Designing a nanobody against a CobE/GbiG C-terminal domain-containing protein

The target is a CobE/GbiG C-terminal domain-containing protein from Alphaproteobacteria.

Target sequence: MIAGIGFKSTVTITSFNELFESYIKRYSAFTVATSKEKAINAVFLKFVSTNHLKLVQIEEDAIYNIITPTVSHLSKKFKNVGSFCEAAALAAGGSASKIICERKISSDRLATIAIAETDGD

Starting nanobody, numbered sequentially along the chain: QVQLVESGGGLVQVGGSLRLSCVVSGSISSIYWIGWYRQAPGKRREMVADISSNGRIDYAGSVKGRFTISRDNAKKTSYLQMNNVKPEDTGVYYCRLQGSSLYWGQGTQVTVSS

Backbone model:
């Protein structure tokens, strides 16, 4: 199980702790994935270390390649925040992975999560 | 700065054994995860075994029961004992460390010959 995580620069530890209690624990998704750019955020890194989560950094071009079939215009960028966390989970899980928990958002709307199953089935 | 140095790779016959070592040097405050990933030609890098500071151990299904990961915190070293090796175990084995940041070693080649 892999948790793909997206967030705004204003994210708080409360944002992440909500997603941990509501989704990471429920799915036992103790491997978390996000882009290299997001993975330098101090609040995120504190959340990861405090909860002993395994971190996977994803190259941004891998994330774009996963989302491009659903976007018809110039943006290979994230037009909507929801597709980032799903794309990160799938990128970390590989070609055999699938989303088993679609994009969810924290109550403060600062962080998002999706869960991918990676058992190679 | 943190450096990971892998050793113990080489040629091993099918059914044989090999022990890989990863020595961590430099200033690091915490080692939350240390483990081994491998990459065969034309394939993506995959987790082989990983061990956390709180004693959690993850194995790839393909190596479970044959490989054993351990860590020596005093020596800042992780070991991968590879037993009963198979041709599909051939690849470059990378040490990965998760602390305040992520670190990768340069890799060591393991080649399983019949």

All structures and effects on binding described here are computed, not measured.

What happens if the nanobody receives W33->T in CDR1 and Q98->L in CDR3? Predicted binding is weaker than for the starting design. W33 hydrogen-bonds to the backbone of target H52 and rests against target K54, while Q98 hydrogen-bonds to the backbone of target L53 and L55. Threonine has far less reach than tryptophan, and leucine's side chain cannot form hydrogen bonds. Either could matter, but the variant has no reliable pose to inspect.

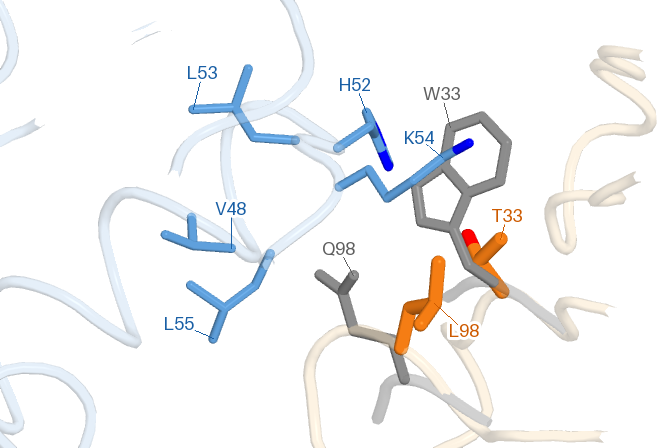
W33->T and Q98->L overlaid on the earlier pose near target H52 to L55, with old side chains gray, new ones orange and target residues blue. Here and below, any dashes link polar atoms that lie close in one sampled model; the text goes by what most predictions agree on, which may be fewer bonds.

How do S53->G and R56->D, both in CDR2, fare? The pair is computed to be unfavorable. Binder S53 only grazes target H52, whereas R56 lies against target F30. Aspartate shortens that side chain and reverses its charge, and glycine may loosen the loop. The variant's placement is uncertain, so both explanations are inferences.

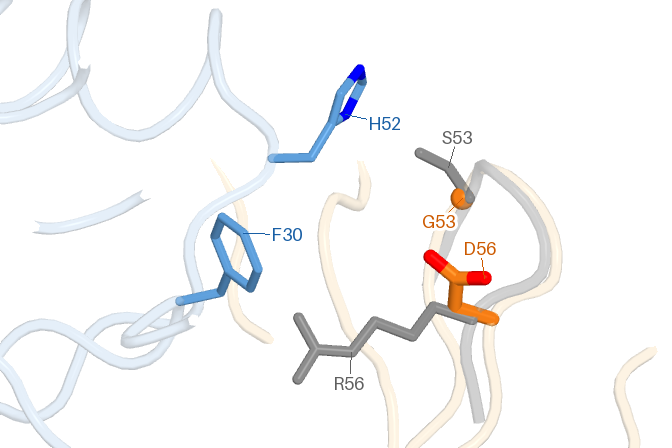
S53->G and R56->D overlaid on the earlier pose near target F30 and H52.

What about S53->T with D58->N, also in CDR2? This variant is predicted to bind more weakly and has no dependable pose. Threonine adds just a methyl group near target H52. Asparagine keeps the shape of binder D58 but removes the charge behind its salt bridge to target K54, which seems the likelier cost.

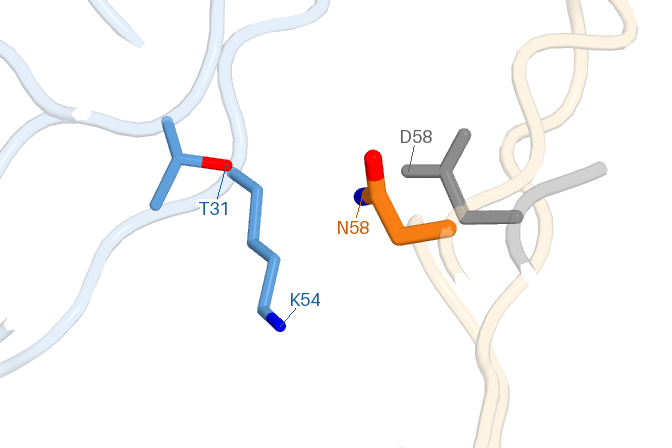
D58->N with target T31 and K54.

Suppose we combine R56->Q in CDR2 with L102->Y in CDR3? The result is a predicted loss. Glutamine offers target F30 a shorter, neutral neighbor, and tyrosine puts a bulky ring where leucine meets target Q57. The model cannot place this variant with confidence, and the two effects remain entangled.

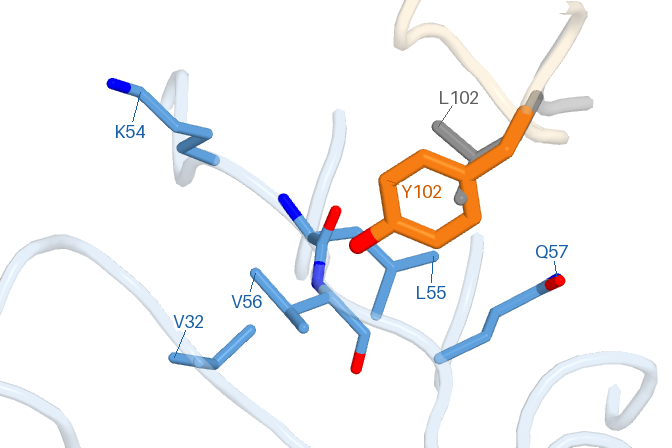
L102->Y overlaid on the earlier pose near target K54 to Q57.

What follows from W33->S in CDR1 and N54->Q in CDR2? Together they are predicted to impair binding, and no clear pose emerges. Binder N54 makes only glancing contact with target H52, and glutamine merely lengthens it. Serine removes the whole ring that covers target K54, plausibly the more disruptive change.

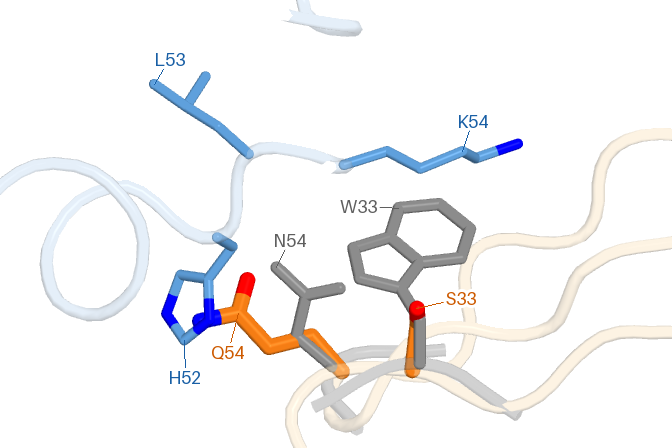
W33->S and N54->Q overlaid on the earlier pose near target H52, L53 and K54.

How does the nanobody respond to D58->N paired with Q98->E? Predicted binding is weaker, with the pose unresolved. A negative charge disappears from one neighbor of target K54 and appears on another. Unlike glutamine, however, a charged glutamate side chain cannot donate hydrogen bonds, so it may suit the backbone of target L53 and L55 poorly.

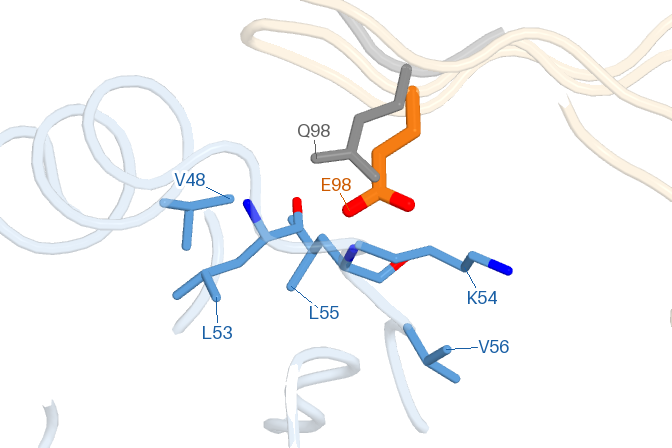
Q98->E overlaid on the earlier pose near target V48 and L53 to V56.

And if S53->T comes with R96->Y in CDR3? The combination is computed to be unfavorable. Binder R96 hydrogen-bonds to the backbone of target L55, and tyrosine's rigid ring may be unable to put a donor in the same place. With no trustworthy pose, a contribution from the threonine near target H52 stays possible.

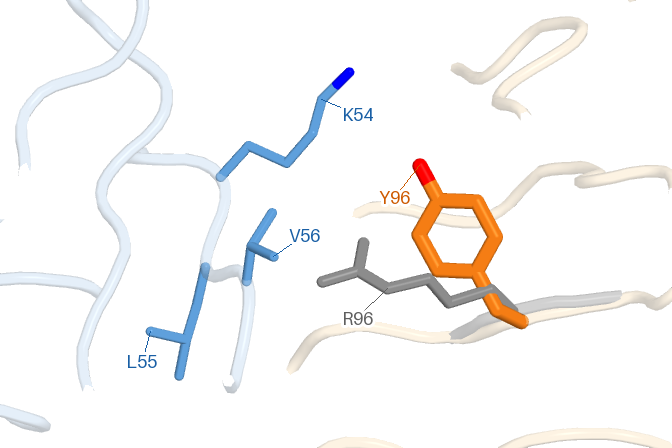
R96->Y overlaid on the earlier pose near target K54, L55 and V56.

What do R56->S and L102->G do? They give a predicted loss and an uncertain binding position. Both mutations strip away side-chain surface, which the starting nanobody sets against target F30 and Q57, respectively. Lost packing is a reasonable explanation, though we cannot divide it between the sites.

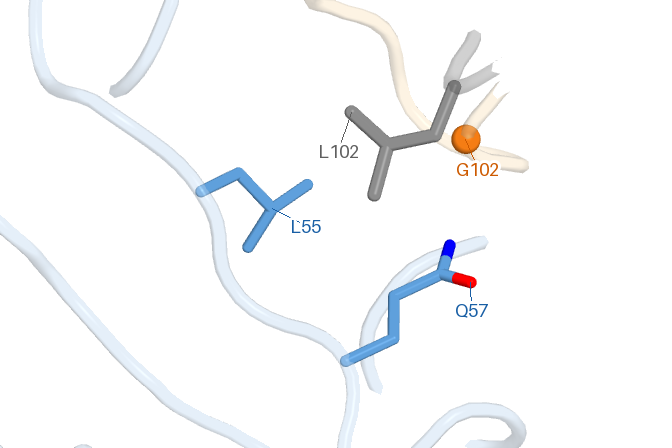
L102->G overlaid on the earlier pose near target L55 and Q57.

What does D58->N do alone? It is predicted to impair binding, again without a reliable pose. Because asparagine and aspartate are nearly the same size, this points to the charge that pairs with target K54. The mutation could also account for the losses in the earlier variants that contain it.

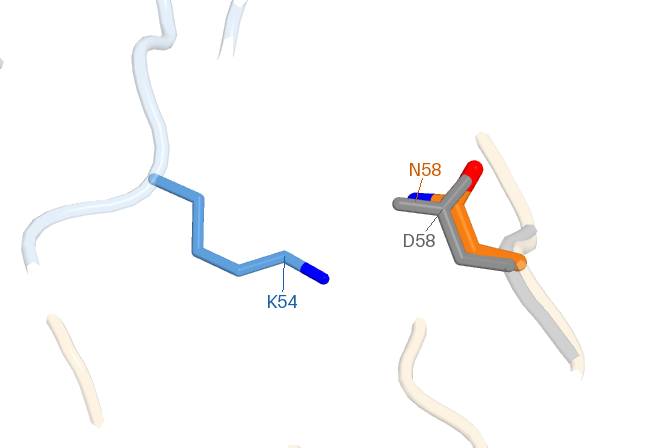
D58->N overlaid on the earlier pose beside target K54.

How about S53->D alone? Predicted binding is stronger, and this becomes the best design so far. The local contacts do not explain why: serine brushes target H52, and aspartate has no consistent partner. Elsewhere, nanobody framework residue R44 now touches target A62. D53 is carried forward.

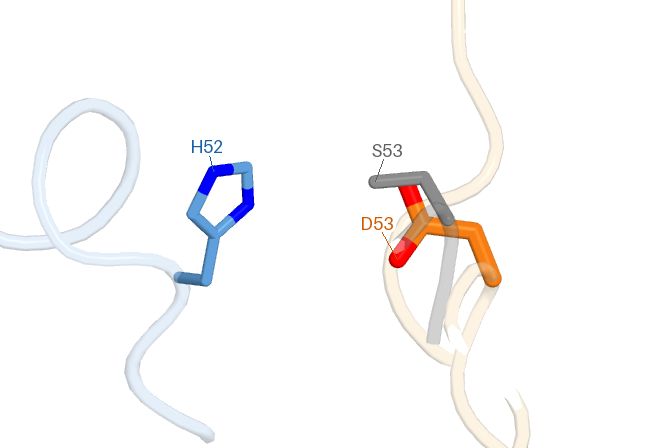
S53->D with target H52.

With D53 in place, what is the effect of R96->Q? It is a large predicted loss against the best design so far, and the pose becomes uncertain. Glutamine can donate hydrogen bonds, but it is shorter than arginine and neutral. The bond to the backbone of target L55 may depend on arginine's reach and its broad, charged tip.

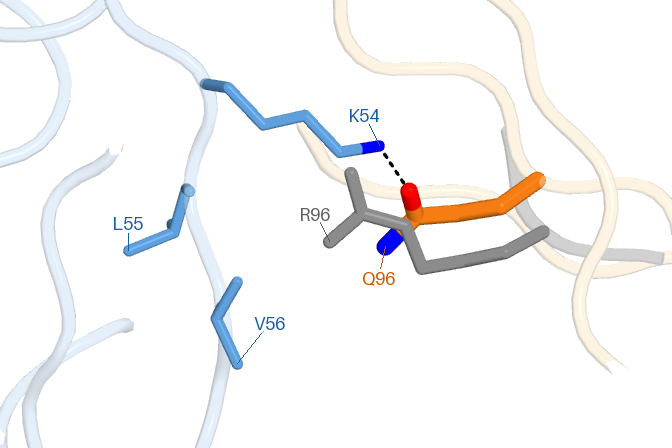
R96->Q with target K54, L55 and V56.

What if D58->I and R96->V go in together? The variant is predicted to bind much more weakly and finds no convincing pose. These branched hydrocarbon side chains can supply neither the salt bridge to target K54 nor the hydrogen bond to target L55. That fits the single mutations at both positions.

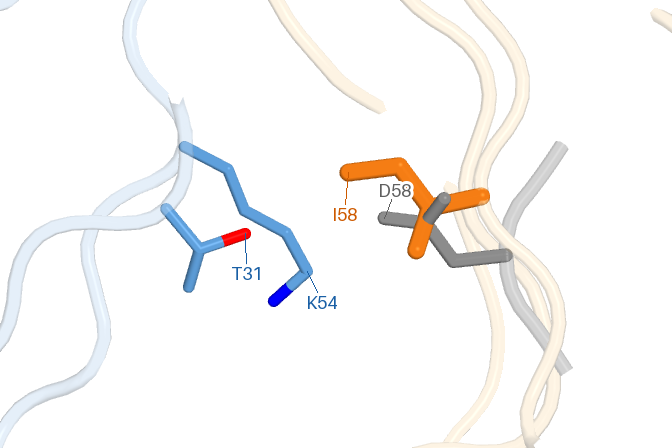
D58->I with target T31 and K54.

Where does W33->S by itself leave us? Predicted binding is far weaker, with no settled placement. In the best design so far, W33 lies against target K54. A broad ring suits the hydrocarbon stem of a lysine, and serine is probably too small to cover it.

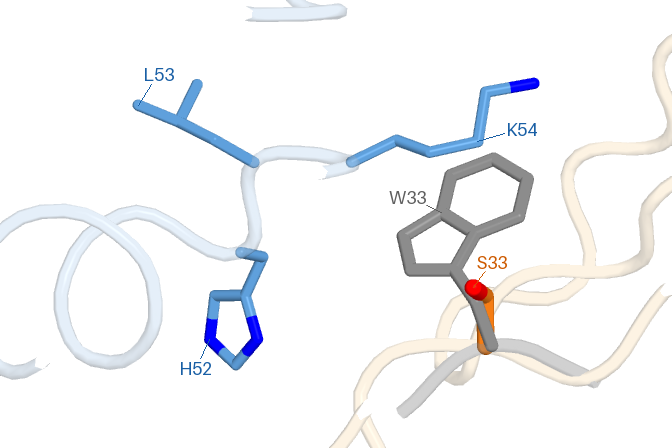
W33->S overlaid on the earlier pose near target H52, L53 and K54.

What comes of R56->V and Y59->T in CDR2? The pair is computed to be highly unfavorable. Valine may fall short of target F30, which arginine reaches, while the tyrosine replaced by threonine has only marginal contact with target G120. Position 56 is the likelier cause, but no dependable pose is available to check.

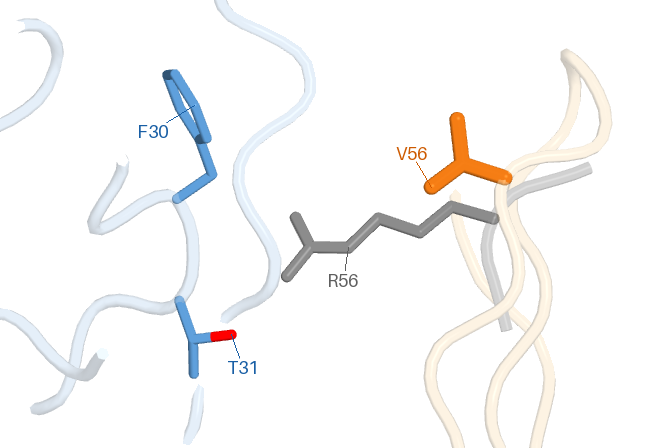
R56->V with target F30 and T31.

How do Y32->L in CDR1 and Y59->P in CDR2 compare? They are predicted to improve binding, and both enter the best design so far. Tyrosine at 32 contacts target S49, whereas leucine settles against V48, S49 and H52, perhaps because its smaller side chain fits the end of this helix better. P59 has no lasting target contact.

The surroundings shift too. Binder W33 gains packing and a backbone hydrogen bond with target L53, and binder D53 now hydrogen-bonds to target H52. Binder R44 leaves target A62, and binder L102 leaves target L55. The contacts suggest leucine drives the gain, but this variant does not isolate it.

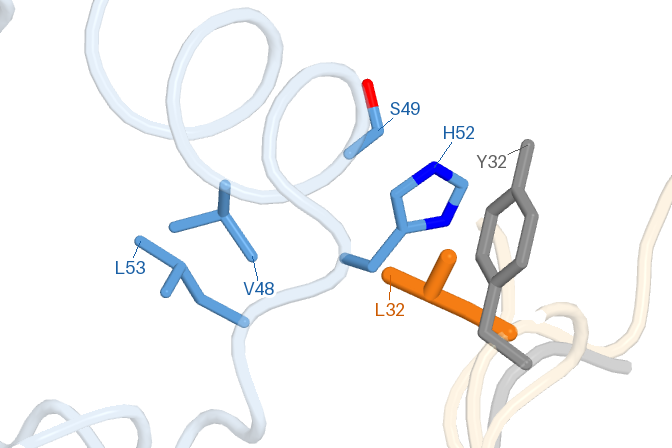
Y32->L with target V48, S49, H52 and L53.

What does S100->W in CDR3 bring? Predicted binding is essentially unchanged, so S100 stays. Serine has no regular contact with the target, while tryptophan reaches target L45 and K46. The larger ring adds contact, but that alone need not produce a predicted gain.

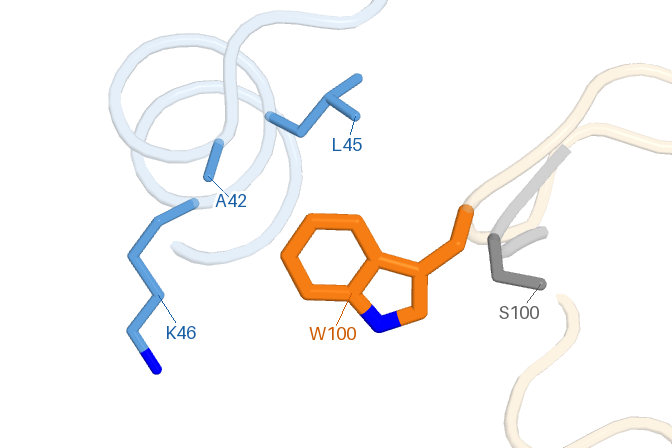
S100->W with target A42, L45 and K46.

How about R56->H together with R96->K? This is a large predicted loss, with no reliable pose. By now binder R56 both lies against target F30 and hydrogen-bonds to the backbone of target H52, a span histidine may not cover. Lysine keeps the charge at 96 but lacks arginine's flat array of donors for the target L55 backbone. Either mutation could be responsible.

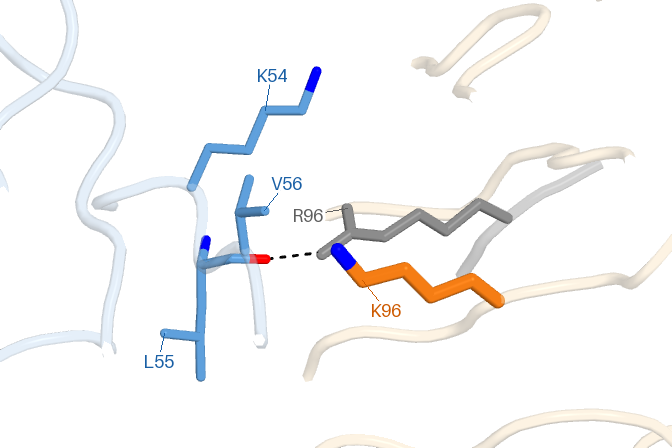
R96->K with target K54, L55 and V56.

What happens with R56->F and D58->E? The variant is predicted to bind far more weakly. Binder E58 preserves the salt bridge to target K54 and adds a hydrogen bond to target T31, but F56 keeps neither the contact with target F30 nor the bond to the H52 backbone. Losing arginine probably dominates, although the longer acid at 58 is not tested alone.

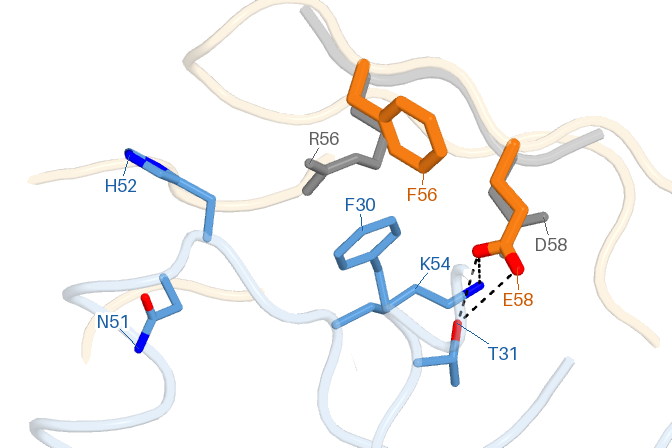
R56->F and D58->E with target F30, T31, N51, H52 and K54.

And what of D50->E with P59->Y, both in CDR2? Predicted binding is stronger, and both mutations are kept. Like aspartate, binder E50 packs against target K54 and forms a salt bridge with it. Neither proline nor the restored tyrosine at 59 holds a target contact. Glutamate's extra length might improve the geometry, or tyrosine might support the loop, but the unchanged contacts cannot say which.

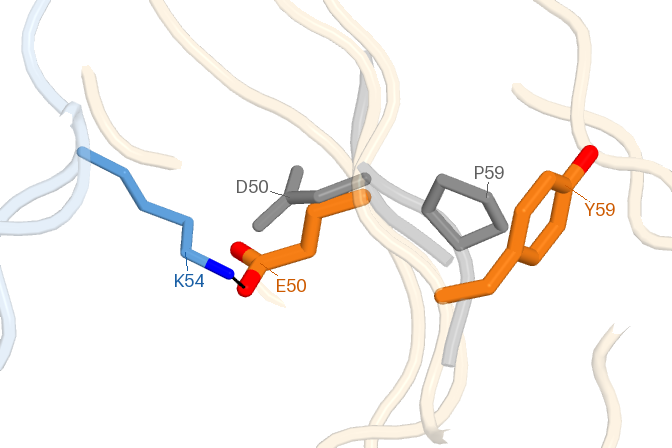
D50->E and P59->Y with target K54.

This last variant is the best overall. It differs from the start by Y32->L, D50->E and S53->D, has a confidently modelled interface, and is predicted to bind much more tightly.

Final nanobody: QVQLVESGGGLVQVGGSLRLSCVVSGSISSILWIGWYRQAPGKRREMVAEISDNGRIDYAGSVKGRFTISRDNAKKTSYLQMNNVKPEDTGVYYCRLQGSSLYWGQGTQVTVSS

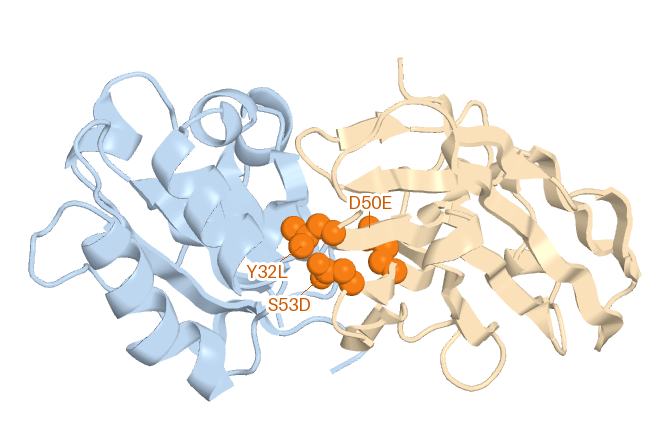
The final complex, with the target pale blue, the nanobody pale orange and side chains that differ from the start as orange spheres.

So what does this target want from a binder? The predictions favor an interface centered on target H52 to L55. Target K54 calls for acids at binder positions 50 and 58, here glutamate and aspartate, with the broad ring of W33 against it. The exposed backbone calls for well-placed hydrogen-bonding side chains: R96 for target L55, Q98 for target L53 and L55, and W33 for target H52. Single mutations support W33, D58 and R96 most directly, while the case for Q98 rests on paired mutations.

Around this center, the predictions favor a compact hydrophobic leucine at 32 against target S49 and H52, and aspartate at 53, which ends up hydrogen-bonded to H52 with binder N54 alongside. They also favor keeping the long, polar R56, which in the final model meets target F30 and the N51 backbone, and L102 beside target Q57, though neither is mutated alone. They argue against shrinking W33, neutralizing D58 or replacing either interface arginine, and they show no benefit from extra bulk at position 100.